# Nanobody side chains on a helical face of erythropoietin

A tryptophan on one of erythropoietin's helices presented its broad aromatic ring to the nanobody in this series, on a face that also held leucines, alanines and arginines. The structures and mutation effects described here came from a computational model, so they are plausible but have not been checked by experiment.

Target sequence: MGCAEGCSFRENITVPDTKVNFHAWKRMEVEQQALDVWQGLALLSEGILRGQALLANSSQMSETLQLHVDKAISGLRSLTSLLRALESQKEATSLPDAAASAVPLRTFTVDTLCKFFRIYSNFLRGKLKLYTREACRTGDR

Starting nanobody: QLQLVESGGGLVQAGGSMRLSCAASRNIIIYQMGWHRQAPGKQRELVAKIGFLDTDYADSVKGRFTISRDNTKNTVYLQMNSLKVEDTAVYYCAAENPFSGQTYWGQGTQVTVSS

Folding the sequences together gives this model.
């Protein structure tokens, strides 16, 4: 990702912690796993929109860079739609206000779009992949 | 239970601006947040809603109203510009829980636009 000058933000952007402790993750209830993934999606969504705005104001947004940002936005939108469909199929039976009692999501900050995309990629390969495999295994059978 | 408290309403001249706030009693990051309004003798209607990536507005307010959220403060805002007499209504904050489908409502704040 060669964007040393075009990737820098004037302010830090908050991103989710993408590290996965497999033992802790497996012990979580599925509803808590879902909440953790939803919070991550929300932060990445806020972050990419903020990052786009910051780079547009600085005139650092190339056509190629804009294409990558557009692809990330489309991906996040599709993932959000997928997860909403999965949650609707489960019938919201046991967790009406779990968000109020959830363990706070750990966060970090990044100051470049390249670092943001690394966090985004790590989220997809880690938590999201683990969550969707479990959900699809139980729901698609 | 999630509680929502609206503030910022009042009297404003047509053409003026006003900002509504909705303070939530708990973290709102996963909720779909929105503003609705109800004028006397009319049904409650959606004004604006905000999710993660998308906002949506009623046609009658597009270009004049802006919804935003600050999840670190558990607060949602509605910036209303170029106000018209027909914007006069009680404005309600709403939060939709994506897991349960349940909607939580505030008690409302009165906005009155005078000519």
């Amino acid at each position: 990702m060669g964007c040393a000058e075009g990737c820098s933000f004037r302010e830090n952007i908050t991103v989710p912690d993408t590290k996965v402790n497999f033992h802790a993750w497996k012990r979580m209830e599925v509803e808590q796993q879902a909440l953790d993934v939803w919070q991550g999606l929300a932060l990445l969504s806020e972050g990419i929109l903020r990052g786009q705005a910051l780079l547009a104001n600085s005139s650092q947004m190339s056509e190629t860079l804009q294409l990558h940002v557009d692809k990330a936005i489309s991906g996040l939108r599709s993932l959000t739609s997928l997860l909403r469909a999965l949650e609707s199929q489960k019938e919201a039976t046991s967790l009406p206000d779990a968000a109020a009692s959830a363990v706070p999501l750990r966060t970090f900050t990044v100051d470049t779009l390249c670092k943001f995309f690394r966090i985004y990629s790590n989220f997809l390969r880690g938590k999201l992949k683990l969550y969707t495999r479990e959900a699809c295994r139980t729901g698609d059978r | 239970q999630l509680q929502l408290v609206e503030s910022g309403g009042g009297l404003v001249q047509a053409g003026g601006s006003m900002r509504l706030s909705c303070a939530a009693s708990r973290n709102i990051i996963i909720y779909q947040m929105g503003w609705h309004r109800q004028a006397p003798g009319k049904q409650r209607e959606l004004v604006a809603k905000i999710g993660f990536l998308d906002t949506d507005y009623a046609d009658s307010v597009k270009g004049r109203f802006t919804i935003s959220r600050d999840n670190t403060k558990n607060t949602v805002y509605l910036q209303m510009n170029s106000l018209k007499v027909e914007d006069t209504a009680v404005y309600y904050c709403a939060a939709e829980n994506p897991f349960s489908g349940q909607t939580y409502w505030g008690q409302g704040t009165q906005v009155t636009v005078s000519s």

Numbering runs sequentially along each chain, with no antibody scheme. Each candidate was made from the working design, meaning the best one so far, and compared with it.

## CDR1 and the target's Asp97 segment

Mutating binder tyrosine 31 to leucine was predicted to be helpful. The tyrosine had hydrogen-bonded to target Asp97, whereas the leucine rested against Ala98. Binder Leu2, Ile30 and Phe99 also gained contacts along this segment, which may have outweighed the loss of hydrogen bonds and of some packing elsewhere. Leu31 entered the working design.

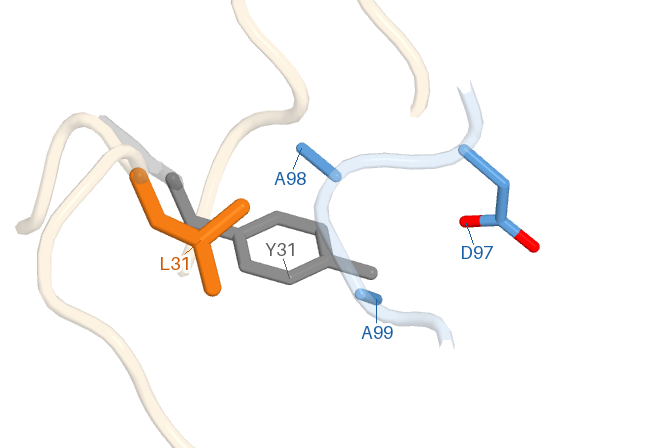
Tyrosine 31 to leucine near target Asp97, Ala98 and Ala99, with the old side chain gray, the new one orange and the target's residues blue. These views use one predicted model apiece and draw its polar contacts as dashes; a bond that most other predictions lack is treated as absent in the text.

## CDR2 and its neighboring loops

Changing binder phenylalanine 52 to glycine together with aspartate 54 to tyrosine was expected to hurt badly. Phe52 had covered target Trp38, Leu41, Ala42 and Thr80, and Asp54 had formed a salt bridge with Arg77. With both ring and charge gone, the nanobody could not be placed reliably, and the blame could not be divided.

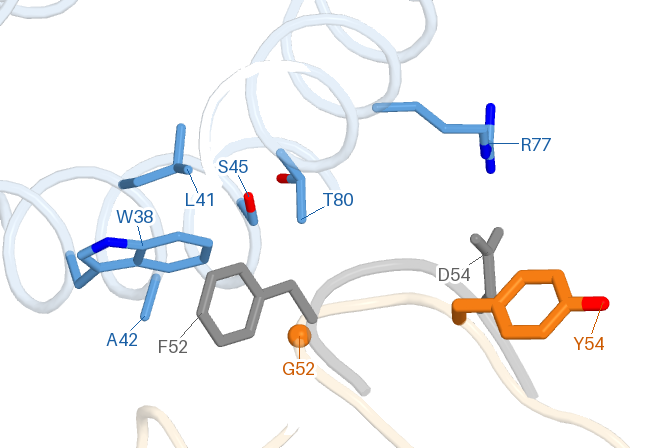
Phenylalanine 52 to glycine and aspartate 54 to tyrosine, laid onto the earlier pose beside target Trp38, Leu41 and Arg77.

Binder leucine 53 to tyrosine was predicted to be very harmful. The leucine had nestled among target Ser45, Leu49, Leu76 and Arg77, and the candidate had no trustworthy pose. A long, rigid ring probably did not fit between these helices.

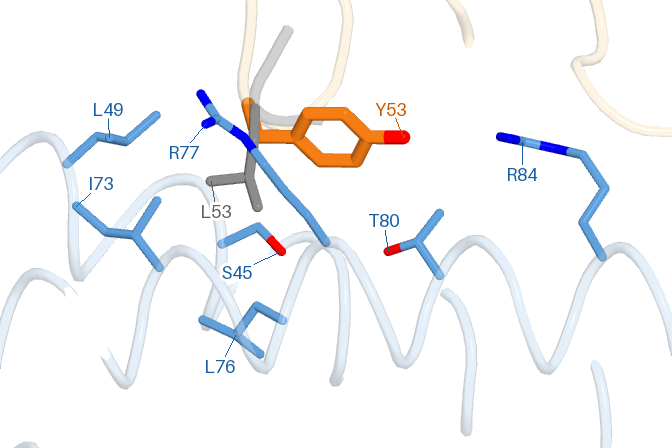
Leucine 53 to tyrosine among target Ser45, Leu49, Leu76 and Arg77.

The next candidate, binder phenylalanine 52 to leucine, was expected to hurt. Leucine still touched target Trp38, Leu41 and Ala42 but fell short of Thr80. The salt bridge from binder Asp54 also disappeared, as did the contact of binder Phe99 with target Ala98, so the cost may have been indirect.

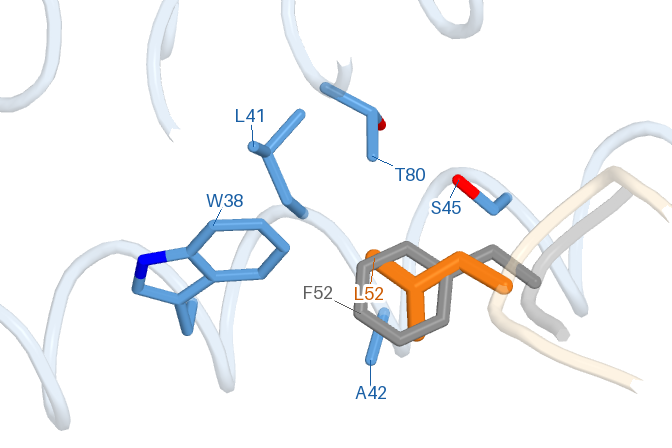
Phenylalanine 52 to leucine beside target Trp38, Leu41, Ala42 and Thr80.

Pairing binder leucine 31 to isoleucine with phenylalanine 52 to tryptophan was predicted to be harmful. Tryptophan reached the same target residues as phenylalanine, but Ile31 found no stable partner and binder Phe99 lost target Ala98. Either mutation could have been responsible.

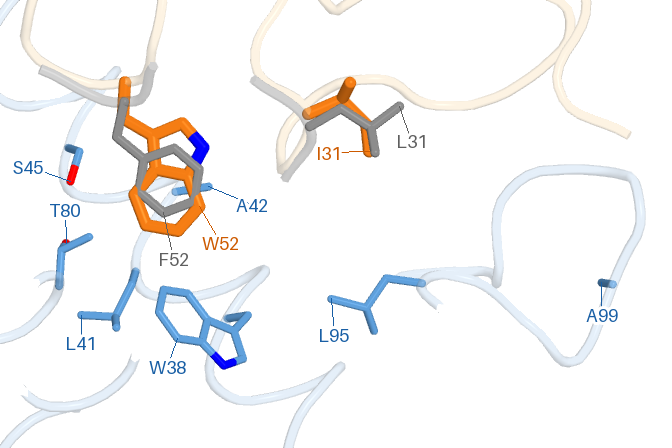
Phenylalanine 52 to tryptophan and leucine 31 to isoleucine, with target Trp38, Thr80, Leu95 and Ala99.

In the binder's CDR3, proline 98 to leucine plus serine 100 to aspartate was expected to hurt. Both original residues had only grazed the target. Leu98 now leaned on target Trp38 and Arg84, while Asp100 made no lasting contact. However, binder Leu31 lost target Ala98, and binder Phe99 lost both Pro96 and Ala98. Removing the proline or adding a charge may have unsettled the loop.

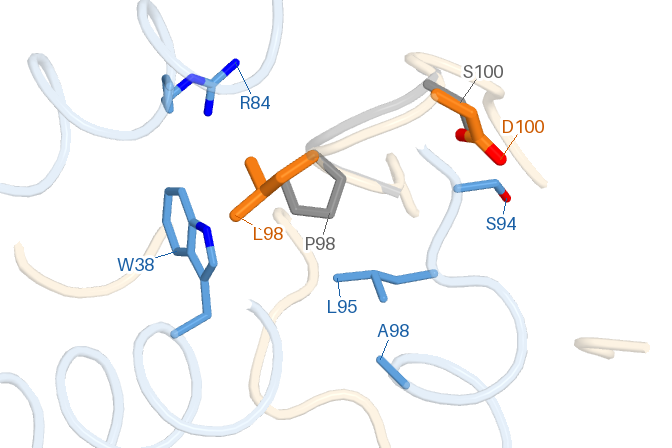
Proline 98 to leucine and serine 100 to aspartate near target Trp38, Arg84 and Leu95.

On its own, binder aspartate 54 to glutamine was predicted to be severely harmful. The neutral amide gave up the salt bridge to target Arg77 and merely brushed Arg84, while binder Phe99 lost some packing. A new backbone hydrogen bond from binder Leu53 to Arg77 did not compensate, suggesting that the charge pair mattered.

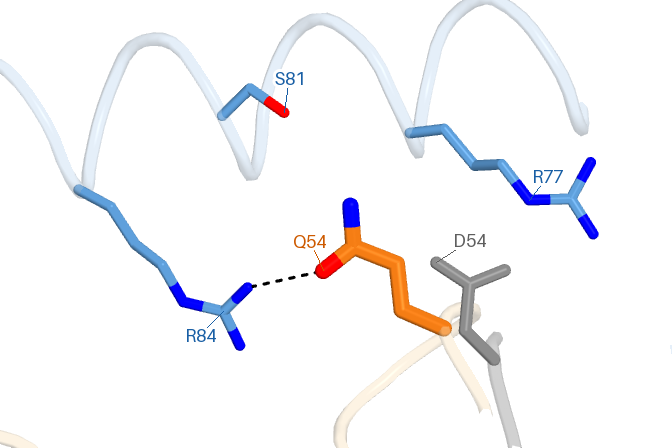
Aspartate 54 to glutamine beside target Arg77, Ser81 and Arg84.

Binder phenylalanine 52 to tyrosine was expected to hurt. The ring stayed against target Trp38, Leu41 and Ala42 but lost Thr80, and binder Phe99 again left target Ala98. The added hydroxyl may have been awkward in this largely nonpolar patch.

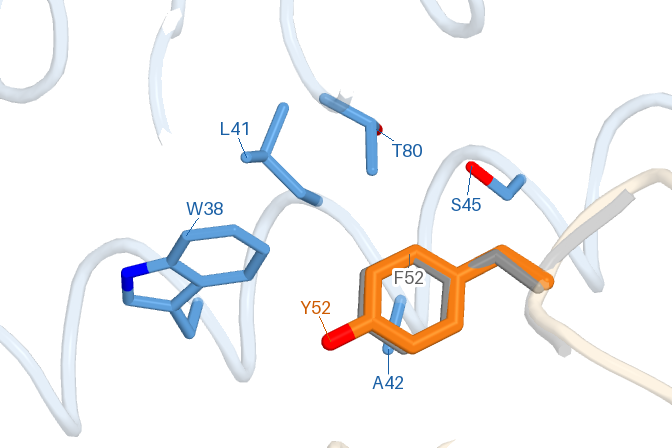
Phenylalanine 52 to tyrosine with target Trp38, Leu41, Ala42 and Thr80.

Changing binder phenylalanine 52 to threonine was also predicted to be harmful. Of the ring's target partners only Ala42 remained, so threonine was probably too short to span the patch. A new contact between binder Arg26 and target Ala99 did not make up the difference.

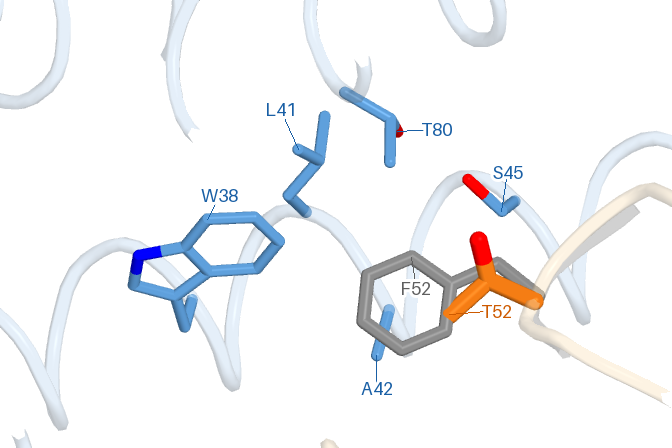
Phenylalanine 52 to threonine facing target Trp38, Leu41, Ala42 and Thr80.

## CDR3 beside the target's Trp38

Binder phenylalanine 99 to methionine was expected to help greatly. The ring had touched target Trp38, Glu87, Leu95, Pro96 and Ala98. Methionine instead lay along the helix at Ala34, Leu35 and Trp38, also reaching target Ala99. Binder Pro98 settled against Trp38, and binder Glu96 gained a salt bridge to target Arg84.

The flexible side chain may have let CDR3 seat better, although binder Leu2, Ile30 and Leu31 lost their contacts with target Ala98 or Ala99. Met99 joined Leu31 in the working design.

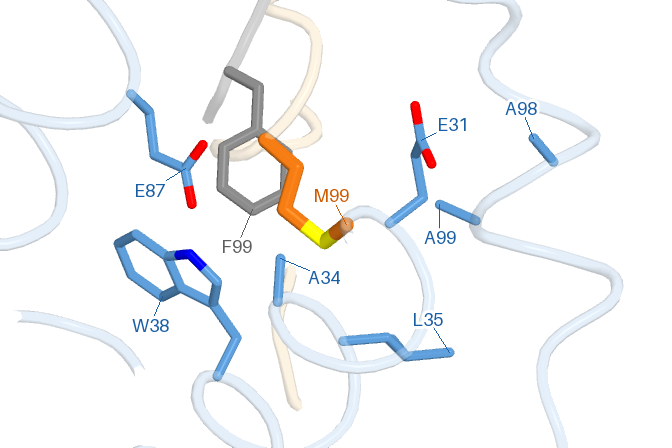
Phenylalanine 99 to methionine near target Ala34, Leu35, Trp38 and Glu87.

## CDR2 between the target's Trp38 and Arg77

In this new background, binder phenylalanine 52 to leucine was predicted to be harmless, though no improvement, so Phe52 stayed. Leucine kept target Trp38, Leu41 and Ala42 while losing Ser45 and Thr80. This time the salt bridge from binder Asp54 survived, which may explain why the same mutation was better tolerated.

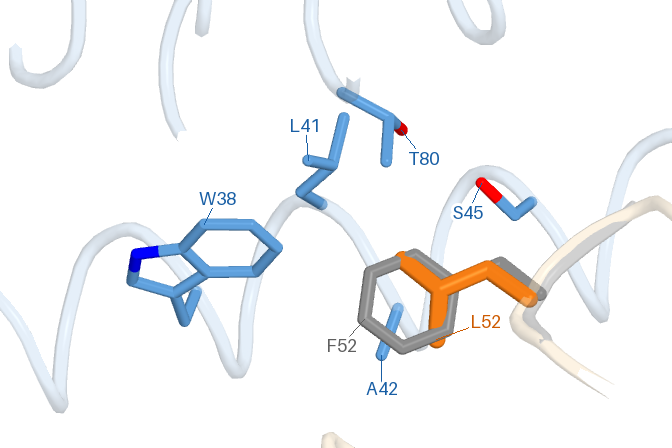
Phenylalanine 52 to leucine among target Trp38, Leu41, Ala42, Ser45 and Thr80.

Mutating binder aspartate 54 to tyrosine was expected to hurt severely. It removed the charge that had paired with target Arg77, and no dependable pose emerged even with binder Phe52 intact.

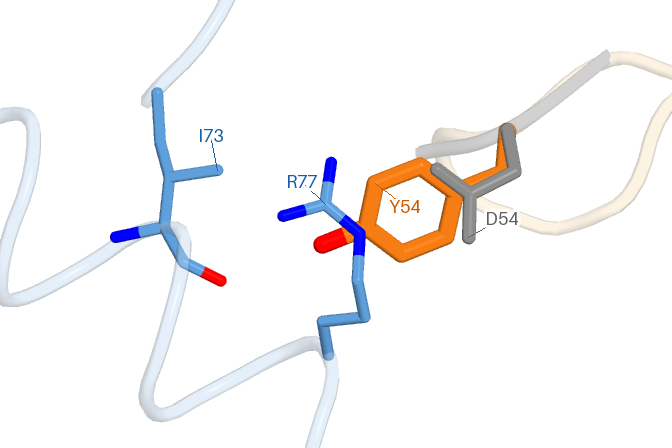
Aspartate 54 to tyrosine, laid onto the earlier pose near target Ile73 and Arg77.

Binder aspartate 54 to tryptophan was predicted to be harmful. The nanobody adopted a different pose, in which the indole hydrogen-bonded to target Glu46. That arrangement was apparently a poor substitute for the salt bridge to Arg77.

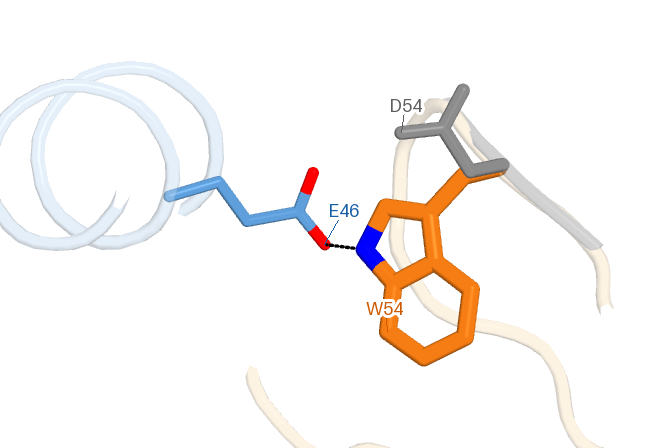
Aspartate 54 to tryptophan near target Glu46, with the old binder laid onto the new pose.

Shortening binder leucine 53 to valine was expected to make little difference. Valine retained target Ser45, Leu49 and Arg77 and traded Leu76 for Ile73, so a smaller aliphatic group seemed to fit too. The working design kept Leu53.

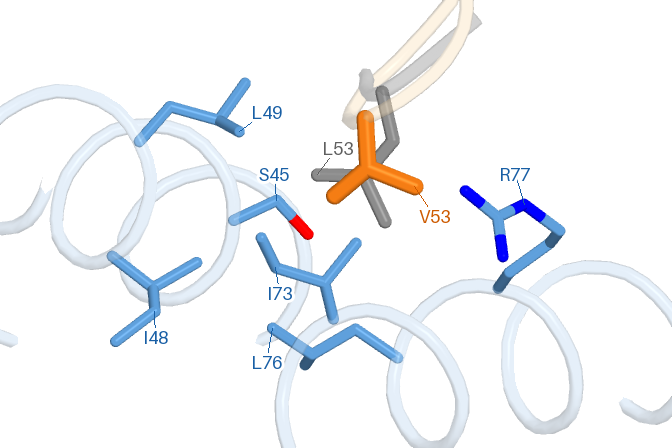
Leucine 53 to valine among target Ser45, Leu49, Ile73, Leu76 and Arg77.

## The loops across the helical face

Together, binder isoleucine 29 to leucine and methionine 99 to isoleucine were predicted to be helpful. In CDR1, Leu29 kept target Ala42 and Leu43 and added Gln39. In CDR3, Ile99 held target Ala34, Leu35 and Trp38 but released Ala99. The pair may have fitted the helix more closely, though neither mutation was tested alone. Both were carried forward.

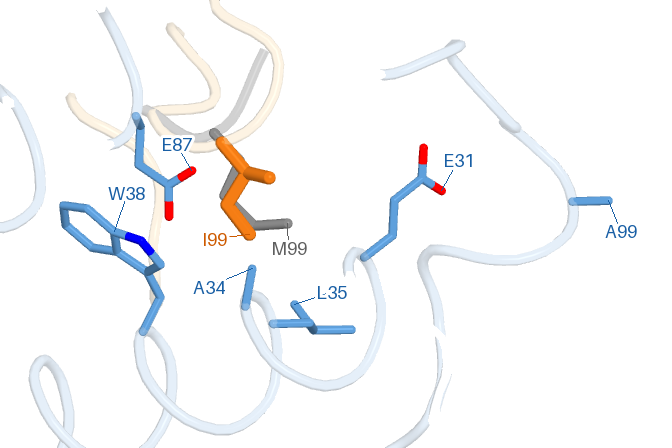
Methionine 99 to isoleucine beside target Ala34, Leu35, Trp38 and Ala99.

Repeated on this working design, binder aspartate 54 to tryptophan was expected to hurt badly. The pose again changed, and a hydrogen bond to target Glu46 replaced the salt bridge to Arg77. The gains elsewhere had evidently not made the aspartate dispensable.

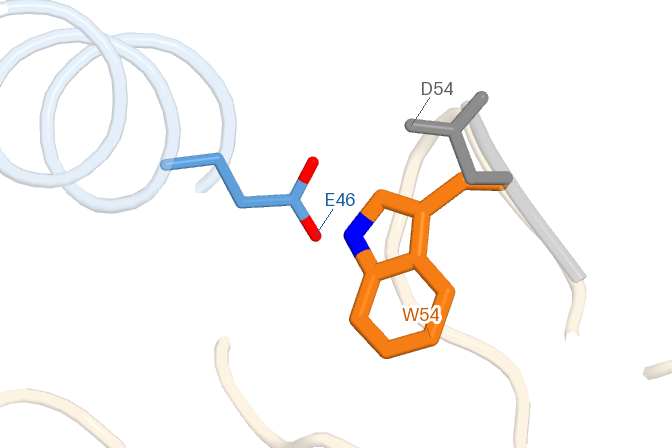
Aspartate 54 to tryptophan beside target Glu46, with the old binder superimposed on the new pose.

Reverting binder leucine 31 to tyrosine and isoleucine 99 to phenylalanine was predicted to be very harmful. Leu31 had lacked a stable contact, whereas Tyr31 hydrogen-bonded to target Asp97 and touched Ala99. Phe99 kept the isoleucine's partners and added target Glu87. These contacts did not explain the drop, although it agreed with the earlier gains from replacing each aromatic residue.

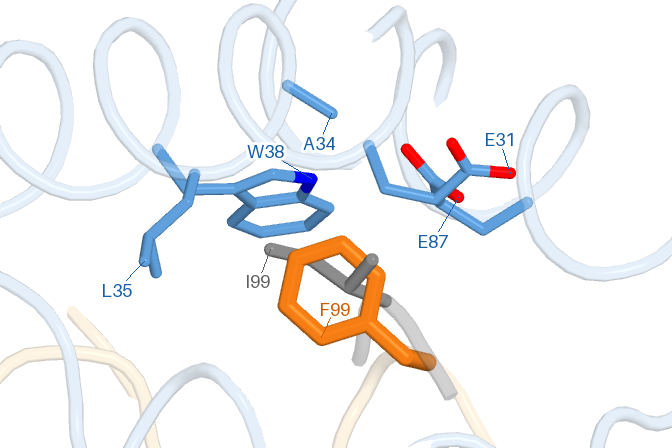
Isoleucine 99 to phenylalanine with target Ala34, Leu35, Trp38 and Glu87.

## The whole interface

The best design carried isoleucine 29 to leucine, tyrosine 31 to leucine and phenylalanine 99 to isoleucine. Together these were expected to help greatly relative to the start, and the interface was modelled with confidence.

Final nanobody: QLQLVESGGGLVQAGGSMRLSCAASRNILILQMGWHRQAPGKQRELVAKIGFLDTDYADSVKGRFTISRDNTKNTVYLQMNSLKVEDTAVYYCAAENPISGQTYWGQGTQVTVSS

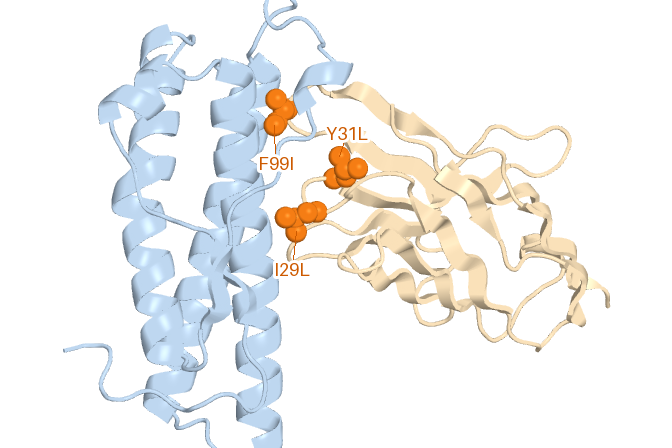
The final complex, with erythropoietin pale blue, the nanobody pale orange and the side chains that differ from the start shown as orange spheres.

In CDR2, the predictions favored aspartate at binder position 54, paired with target Arg77, and every replacement tried there fared worse. Position 53 suited leucine or valine between the helices. Position 52 suited phenylalanine against target Trp38, Leu41 and Ala42, with leucine matching it only in the Met99 background.

Along the target helix from Ala34 to Leu43, the predictions favored nonaromatic hydrophobic side chains: methionine at binder position 99, or better still isoleucine there combined with leucine at 29. Binder Ile30 and Pro98 completed the packing around target Trp38, and leucine was preferred at binder position 31 despite having no stable contact in the end. The choices they disfavored were removing the charge at 54, tyrosine at 31 or 53, threonine or tyrosine at 52, and phenylalanine at 99.